# Mutating a nanobody against a DUF3016 domain-containing protein

The target was a DUF3016 domain-containing protein from *Thalassotalea euphylliae*.

Target sequence: MKQTTSVVITALISSTLSFSSLASSSSALSPATNKVEINWTNAEHYRDLRSTTETKQATQRRFFKEMGEYLNHLSTQLPDGYKLALEVTQVDLAGRIRFVNGQQVRIVKDIDYPNMAFSYRLTAPNGQLIKAETAQVKGKRFLLGAQHQPHKLKPFAYEKKMIEAWFDKHIVPQI

Starting nanobody, numbered sequentially along the chain: EVQLVESGGGVVQPGGSLRLSCVASRITVSSIHTAWYRQTPGNQRDWLATIHIDGRTNYADSVKGRFTVSRDNAKNTVYLQMNSLRPEDTALYYCRDLTRSYWGQGTLVTVSS

Predicted starting complex, target first:
């Protein structure tokens, strides 16, 4: 078993997965002020989370920060006491790095949609599990849009739009 | 294509009221979860209120008690009633079917004396 993140994680891990009878030893830095907790597991095996201008680790750090902040922003829709926990197991950024004339360049075509795989748990204020599923989220229509997209110039805008669509479709109806 | 079109924005004084409309075509408002958002320049869109298919409603803390979302199935319209308006409510307001990625042009609300 490759568990690069101790985890710990989440009071929301109520399954009896015996790799640990859980210690709820997640860091106190997140849970009190955030309704969302994200565990990025086995990030070295993500299909495409890198860039041509910095190290893979630097790109991963930026992505985790930006997506974490964005999910916290979305979480303002969660009523008090609700919690959402994600365990992310795959990230594939929009576009694909290809060789063009001997140089690596990220090319964004409509077939190179962003995608993420994760499991998630949504709990009510009393700890009741509302929904827990494994998801493969694909932003297949990420280049199609007739309307202004004010996030278009910000880092990871395609991936943020994809996760927002997932949140709106799968989380909001449950609260 | 399915469209949700916002209207009813305008200029109002602090403490005033305004009702925004979100008219649907090619889909019925009773069959969707509809949400209202607002946005100021340079910032992300902020969620305000949702009316669910079953009629349940949720509100952001910043607007609870002042804003009411409702639905009129005969007119195929979702409303946002905004009372006790404040200057910080000045923004571009959007309605949206939560199962779609589409954003309209919005309707501008300005709260100023």
């Amino acid at each position: 078993m490759k568990q690069t993140t101790s985890v710990v994680i989440t009071a929301l891990i109520s399954s009896t997965l015996s790799f640990s009878s859980l210690a709820s030893s997640s860091s106190a830095l997140s849970p009190a002020t955030n309704k969302v907790e994200i565990n990025w597991t086995n990030a070295e095996h993500y299909r495409d989370l890198r860039s041509t201008t910095e190290t893979k680790q630097a790109t991963q750090r930026r992505f985790f920060k930006e997506m974490g902040e964005y999910l916290n922003h979305l979480s303002t829709q969660l009523p008090d006491g609700y919690k959402l926990a994600l365990e992310v197991t795959q990230v594939d950024l929009a576009g694909r790095i290809r060789f063009v004339n001997g140089q690596q360049v990220r090319i964004v075509k409509d077939i190179d949609y962003p995608n993420m795989a994760f499991s998630y748990r949504l709990t009510a204020p009393n700890g009741q599990l509302i929904k827990a599923e494994t998801a493969q989220v694909k932003g297949k229509r990420f280049l199609l849009g007739a309307q202004h997209q004010p996030h278009k110039l910000k880092p990871f805008a395609y991936e943020k739009k994809m996760i927002e669509a997932w949140f709106d479709k799968h989380i909001v109806p449950q609260i | 294509e399915v469209q949700l079109v916002e209207s009813g924005g305008g200029v109002v004084q602090p403490g005033g009221s305004l009702r925004l409309s979100c008219v649907a075509s090619r889909i019925t408002v009773s069959s969707i979860h509809t949400a209202w958002y607002r946005q100021t320049p340079g910032n992300q869109r902020d969620w305000l209120a949702t009316i669910h298919i079953d009629g349940r409603t949720n509100y952001a803390d910043s607007v609870k008690g002042r804003f009411t979302v409702s639905r009129d199935n005969a007119k195929n319209t979702v409303y946002l009633q905004m009372n006790s308006l404040r200057p910080e409510d000045t923004a571009l307001y959007y309605c949206r079917d939560l199962t779609r990625s589409y954003w309209g042009q919005g309707t501008l609300v300005t709260v100023s004396s």

All structures and binding outcomes described here were predicted by computation, and none came from an assay.

## 1. Histidine 52 to isoleucine

The nanobody's His52, in CDR2, rested against target Val172. With isoleucine there, predicted recognition was far poorer than in the parent sequence, which was kept. No reliable pose emerged, suggesting that a branched hydrocarbon could not replace the flat, polar ring.

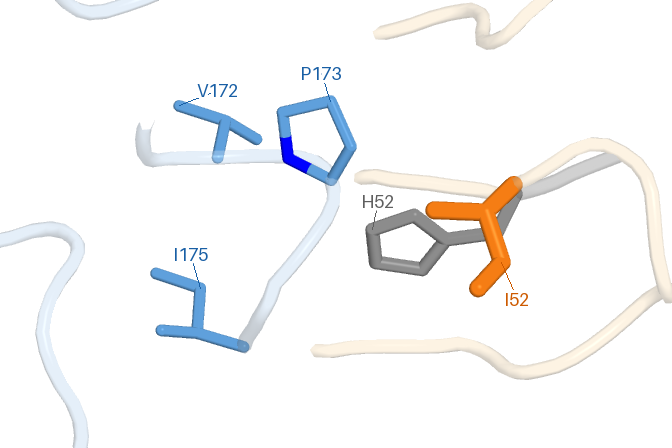
Histidine 52 to isoleucine, overlaid on the parent's pose near target Val172, Pro173 and Ile175, with the old side chain gray, the new one orange and target residues blue. Throughout, dashed lines are the polar contacts of just the one model drawn; some don't hold up in repeat predictions, and the text doesn't count them.

## 2. Arginine 56 to leucine and leucine 98 to isoleucine

Arg56, in CDR2, hydrogen-bonded to the target backbone at Pro173 and Ile175, while Leu98, in CDR3, lay against target Asp168 and Val172. The modelled candidate seemed a much weaker binder and was dropped. It had no dependable pose. Leucine cannot make arginine's side-chain hydrogen bonds, though either mutation could have contributed.

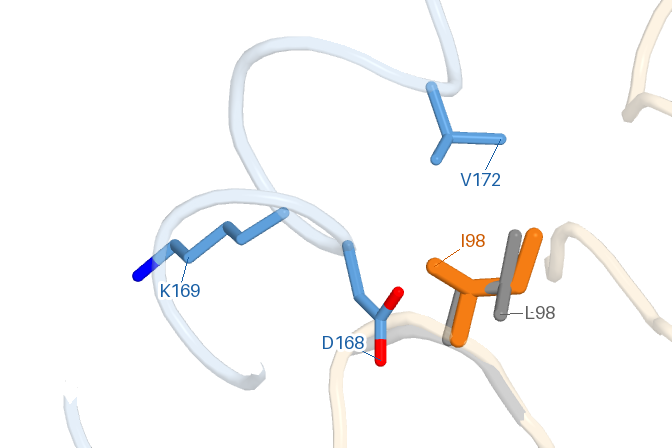
Leucine 98 to isoleucine, overlaid on the parent's pose near target Asp168, Lys169 and Val172.

## 3. Histidine 33 to asparagine

His33, in CDR1, packed against target Pro173. The predicted outcome was a gain of affinity, and this candidate became the parent sequence. Asn33 only grazed the proline, so added contact did not explain the gain; a smaller residue may have fitted more easily.

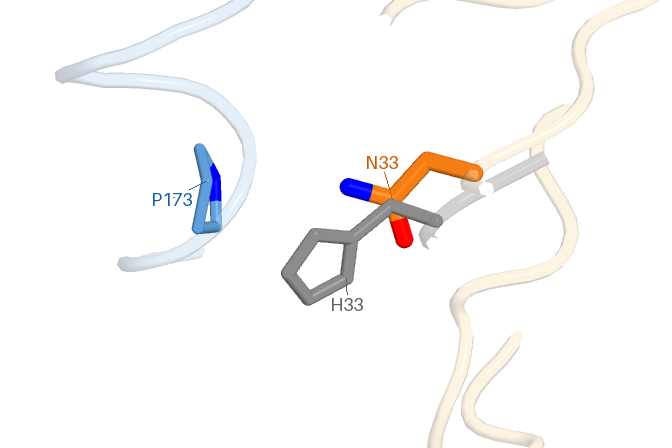
Histidine 33 to asparagine, beside target Pro173.

## 4. Threonine 57 to leucine and arginine 100 to asparagine

Neither Thr57 in CDR2 nor Arg100 in CDR3 touched the target consistently. Predicted affinity improved greatly, and both mutations were carried forward. The new residues also made no lasting contact, but the nanobody's framework Tyr37 gained a hydrogen bond to target Gln77. The effect was presumably indirect and could not be assigned to either mutation alone.

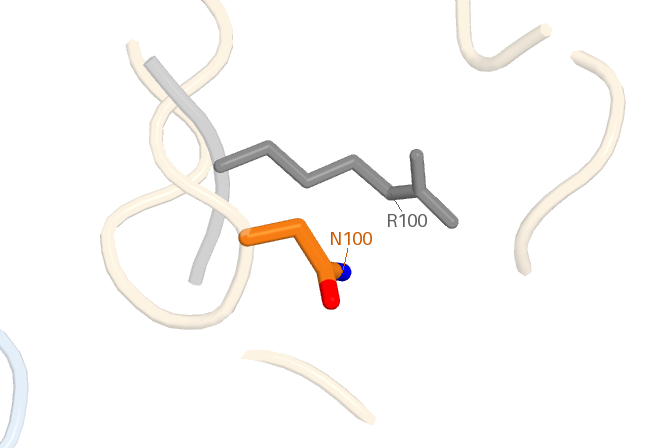
Arginine 100 to asparagine, with no target residue near enough to draw.

## 5. Asparagine 58 to glycine and leucine 98 to isoleucine

In the new parent, Asn58 of CDR2 hydrogen-bonded to the backbone of target Ile175, and Leu98 lay against target Asp168. The computed change in binding was a large decrease, so the parent stood. Ile98 touched Asp168 and Val172, but Gly58 lost contact, the pose moved and the Tyr37 bond to Gln77 disappeared. The missing hydrogen bonds plausibly mattered, although the two mutations were not separated.

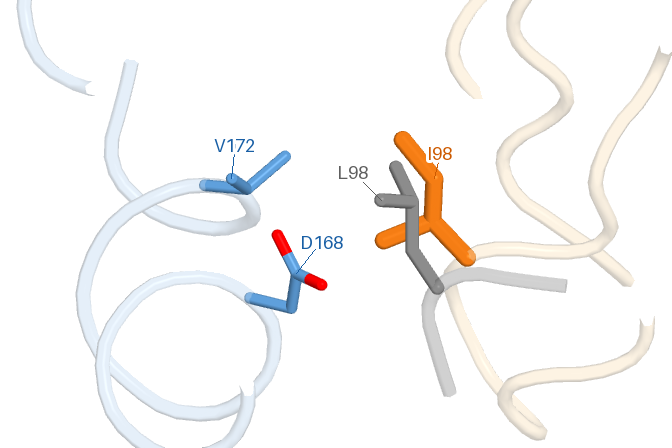
Leucine 98 to isoleucine, beside target Asp168 and Val172.

## 6. Arginine 96 to lysine

Arg96, in CDR3, formed salt bridges with target Glu164 and Asp168. The lysine candidate was predicted to outperform the parent sequence and replaced it. Both salt bridges survived, leaving the gain unexplained by contacts, though lysine's compact charged tip may have sat better between the two acids.

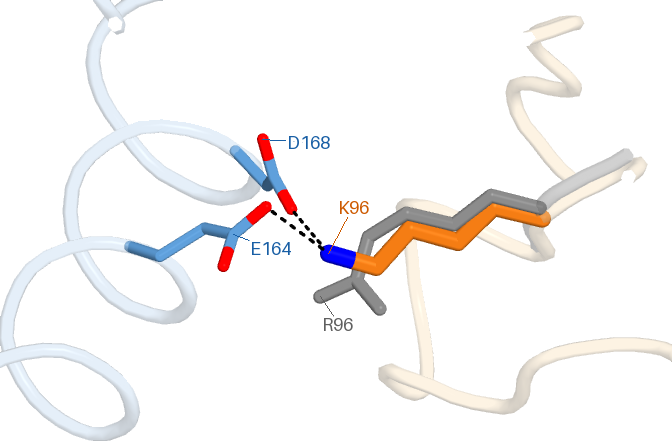
Arginine 96 to lysine, beside target Glu164 and Asp168.

## 7. Tyrosine 102 to tryptophan

Tyr102, in CDR3, hydrogen-bonded to target Arg141. In the tryptophan candidate, predicted recognition roughly equalled that of the parent, which was retained. Trp102 lost the bond and merely brushed target Gly145, suggesting that the bond contributed little.

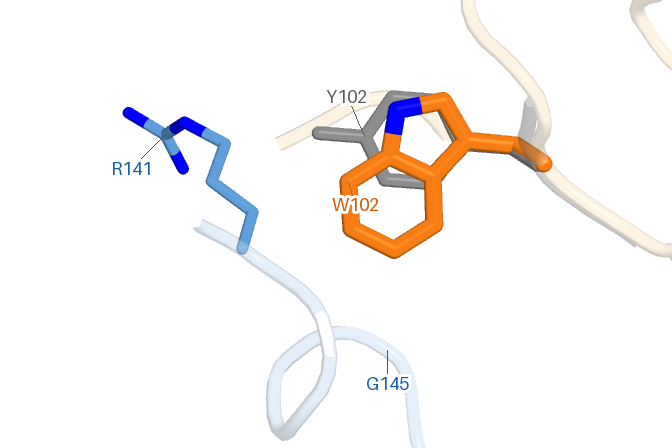
Tyrosine 102 to tryptophan, near target Arg141 and Gly145.

## 8. Tyrosine 102 to arginine

Arginine next replaced the tyrosine that bonded to target Arg141. Modelled with the target, this candidate seemed little different as a binder and was not adopted. Arg102 found no stable partner, again implying that contact here was dispensable.

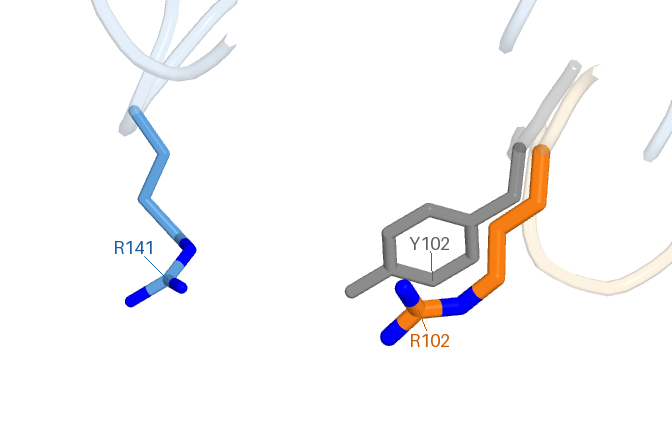
Tyrosine 102 to arginine, near target Arg141.

## 9. Arginine 56 to methionine

This mutation replaced the arginine bonded to the target backbone at Pro173 and Ile175. The predicted outcome was a large loss of affinity, and the parent remained. The candidate could not be placed with confidence. Methionine is long and flexible but lacks arginine's charge and hydrogen-bond donors, which probably secured this edge of the interface.

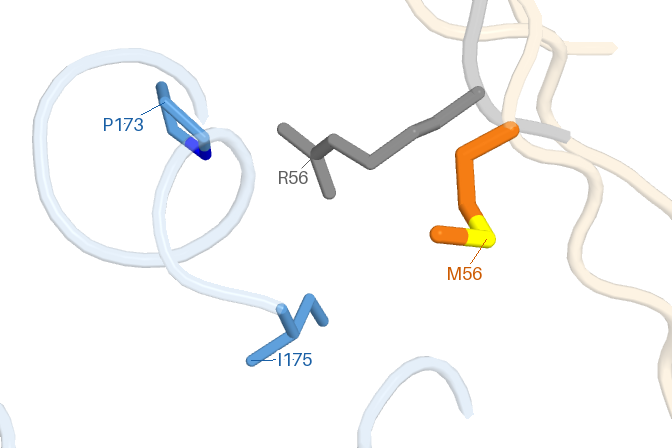
Arginine 56 to methionine, near target Pro173 and Ile175.

## 10. Leucine 98 to valine

Leu98 rested on target Asp168. With valine, predicted affinity was roughly maintained, and the parent was kept. Val98 touched both Asp168 and Val172, while the nanobody's Tyr102 lost its bond to target Arg141. A smaller aliphatic side chain apparently sufficed.

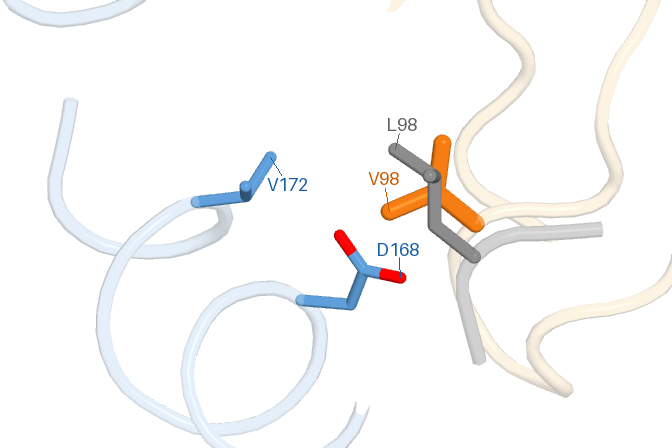
Leucine 98 to valine, beside target Asp168 and Val172.

## 11. Leucine 98 to phenylalanine

An aromatic ring took the place of the leucine against target Asp168. Computed binding decreased, and the mutation was set aside. Phe98 touched Asp168 and Val172, and the Tyr102 bond was lost. Since valine had done the same without penalty, the ring's bulk was the likelier cause.

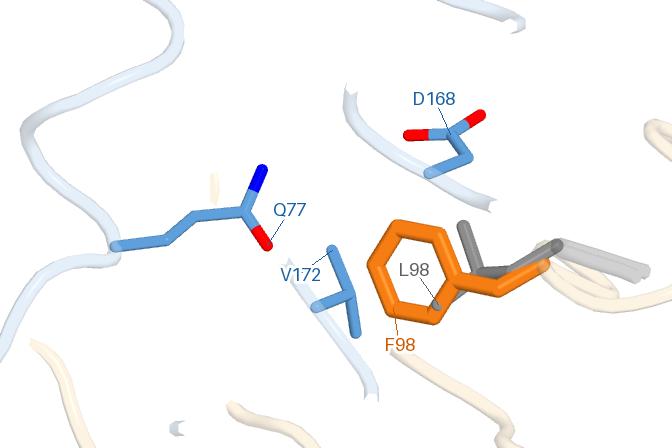
Leucine 98 to phenylalanine, near target Gln77, Asp168 and Val172.

## 12. Leucine 98 to phenylalanine and serine 101 to aspartate

Leu98 contacted target Asp168, and Ser101, also in CDR3, lightly touched target Ala165. The parent was predicted to remain by far the better binder and was kept. Phe98 again touched Asp168 and Val172, with the Tyr102 bond lost, while Asp101 lay close to Asp168. The decline exceeded that with phenylalanine alone, consistent with repulsion between the two aspartates.

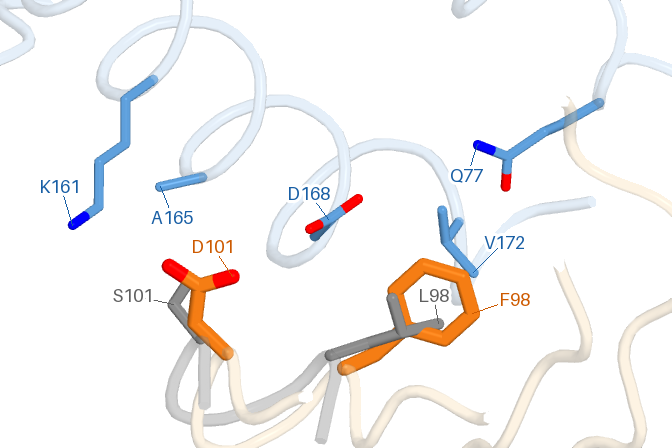
Leucine 98 to phenylalanine and serine 101 to aspartate, near target Gln77, Lys161, Ala165, Asp168 and Val172.

## 13. Arginine 56 to proline and leucine 98 to phenylalanine

Arg56 bonded to the target backbone at Pro173 and Ile175, and Leu98 met target Asp168. Predicted recognition was far poorer in this candidate, which was discarded. Its pose was uncertain. Phenylalanine alone had preserved a pose, so proline, which donates no hydrogen bonds and constrains the loop, probably added to the damage.

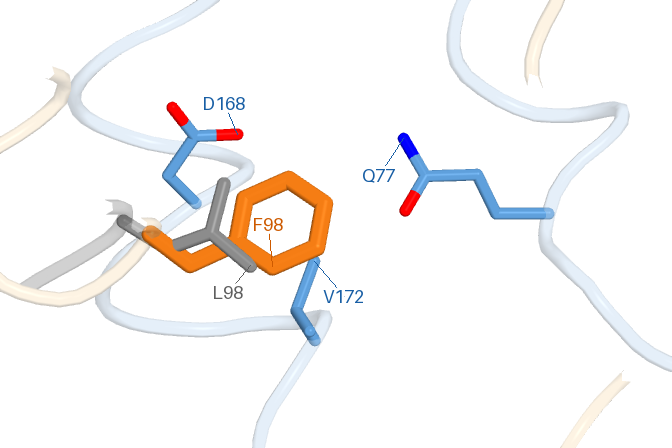
Leucine 98 to phenylalanine, near target Gln77, Asp168 and Val172.

## 14. Lysine 96 to asparagine

Lys96 bridged target Glu164 and Asp168. The modelled asparagine candidate seemed a much weaker binder, so lysine stayed. No trustworthy pose was found, probably because a short, neutral side chain could not pair with the two acids as lysine and arginine had.

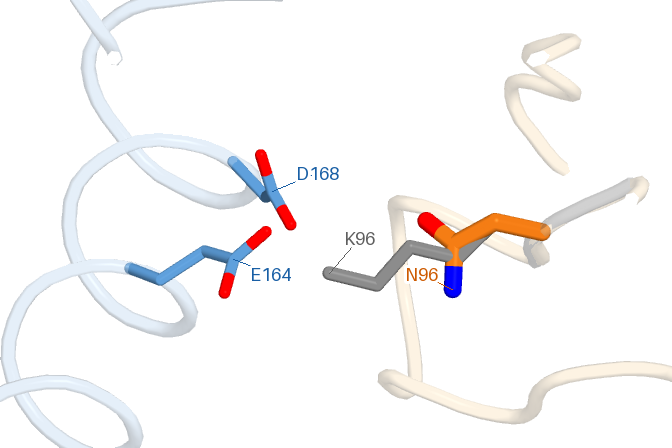
Lysine 96 to asparagine, overlaid on the parent's pose near target Glu164 and Asp168.

## 15. Asparagine 33 to aspartate and tyrosine 102 to histidine

Asn33 grazed target Pro173, and Tyr102 bonded to target Arg141. A large loss of affinity was predicted, and neither mutation was kept. Asp33 still brushed the proline, while His102 made no persistent contact. The earlier tolerance at position 102 cast suspicion on the new negative charge, but neither mutation was tested alone.

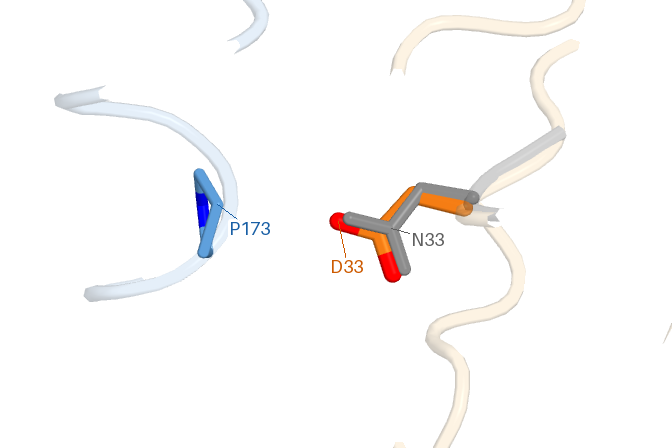
Asparagine 33 to aspartate, beside target Pro173.

## 16. Arginine 56 to glutamine

A neutral amide replaced the arginine that held the backbone of target Pro173 and Ile175. Predicted affinity worsened sharply, and the parent stood. Gln56 kept the bond to Ile175 but not to Pro173, suggesting that hydrogen bonding without arginine's reach and charge was insufficient.

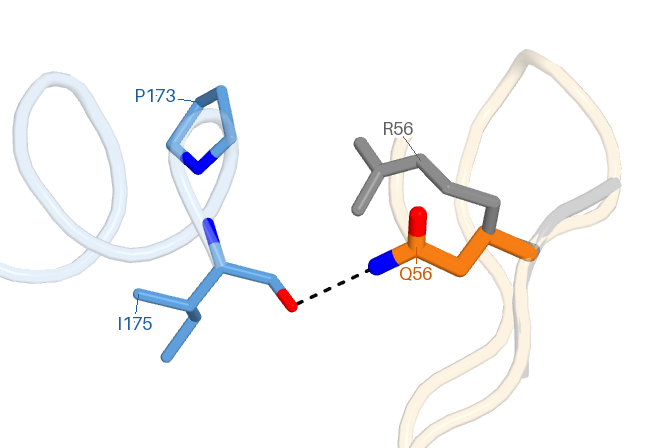
Arginine 56 to glutamine, beside target Pro173 and Ile175.

## 17. Leucine 98 to arginine

This mutation put a positive charge where leucine had rested on target Asp168. The computed change in binding was a decrease, and leucine was retained. Arg98 formed a salt bridge with Asp168, packed against it and Val172, and hydrogen-bonded to target Gln77. However, the nanobody lost the bonds from Tyr37 to Gln77 and Tyr102 to Arg141, along with the packing of Trp47 on target Thr76. The long side chain seemingly won its contacts at the expense of others.

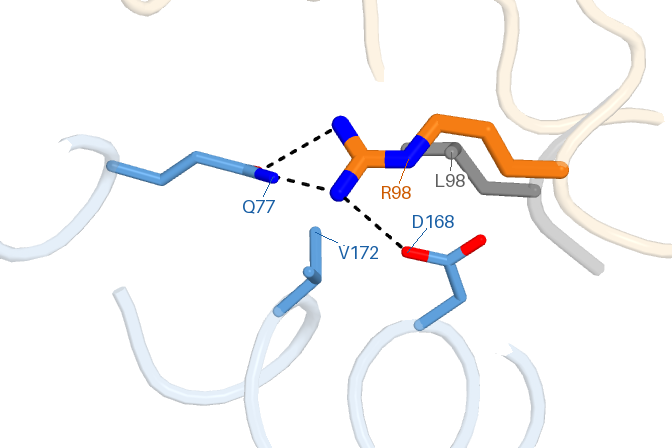
Leucine 98 to arginine, beside target Gln77, Asp168 and Val172.

## 18. Arginine 56 to tyrosine

Tyrosine replaced the arginine bonded to target Pro173 and Ile175. The parent was predicted to stay much the stronger binder and was kept. The candidate had no reliable pose; a rigid ring with one hydroxyl presumably could not reproduce arginine's bonds.

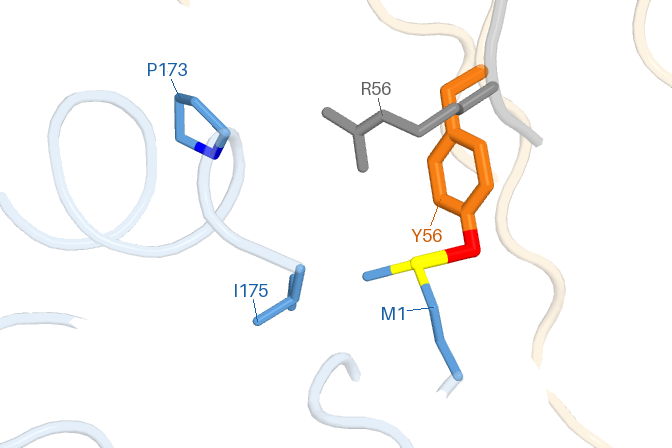
Arginine 56 to tyrosine, near target Met1, Pro173 and Ile175.

## What the target wants from a binder

The best design was candidate 6, carrying Asn33, Leu57, Lys96 and Asn100. It had a confidently modelled interface and was predicted to bind far better than the starting nanobody.

Final sequence: EVQLVESGGGVVQPGGSLRLSCVASRITVSSINTAWYRQTPGNQRDWLATIHIDGRLNYADSVKGRFTVSRDNAKNTVYLQMNSLRPEDTALYYCKDLTNSYWGQGTLVTVSS

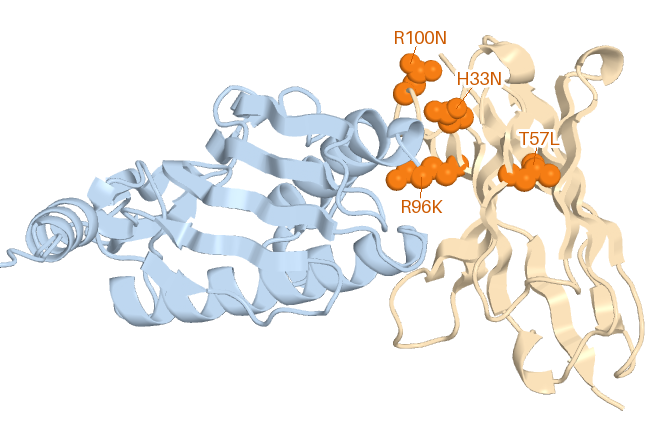
The final complex, with the target pale blue, the nanobody pale orange and side chains differing from the start as orange spheres.

The predictions favored two positively charged anchors on the binder: position 96, with lysine preferred to arginine, against target Glu164 and Asp168, and Arg56 against the target backbone at Pro173 and Ile175. Nearby, they supported keeping His52 on target Val172 and, less certainly, Asn58 bonded to Ile175.

Position 98 suited a modest aliphatic residue, leucine or valine, and position 33 preferred asparagine to histidine. Leu57 and Asn100 helped as a pair without steady target contact, while position 102 tolerated tryptophan or arginine.

The binder's framework, never mutated, supplied the rest. Gln44 met target Tyr70 and His73, Arg45 made a backbone hydrogen bond with His73, Trp47 lay on Thr76 and Gln77, and Tyr37 bonded to Gln77. Binder Asp61 remained near the like charge of target Asp80.

The predictions disfavored neutralizing either anchor, enlarging position 98, and adding an acid at 101 or possibly 33. Extra contacts alone did not ensure better predicted binding.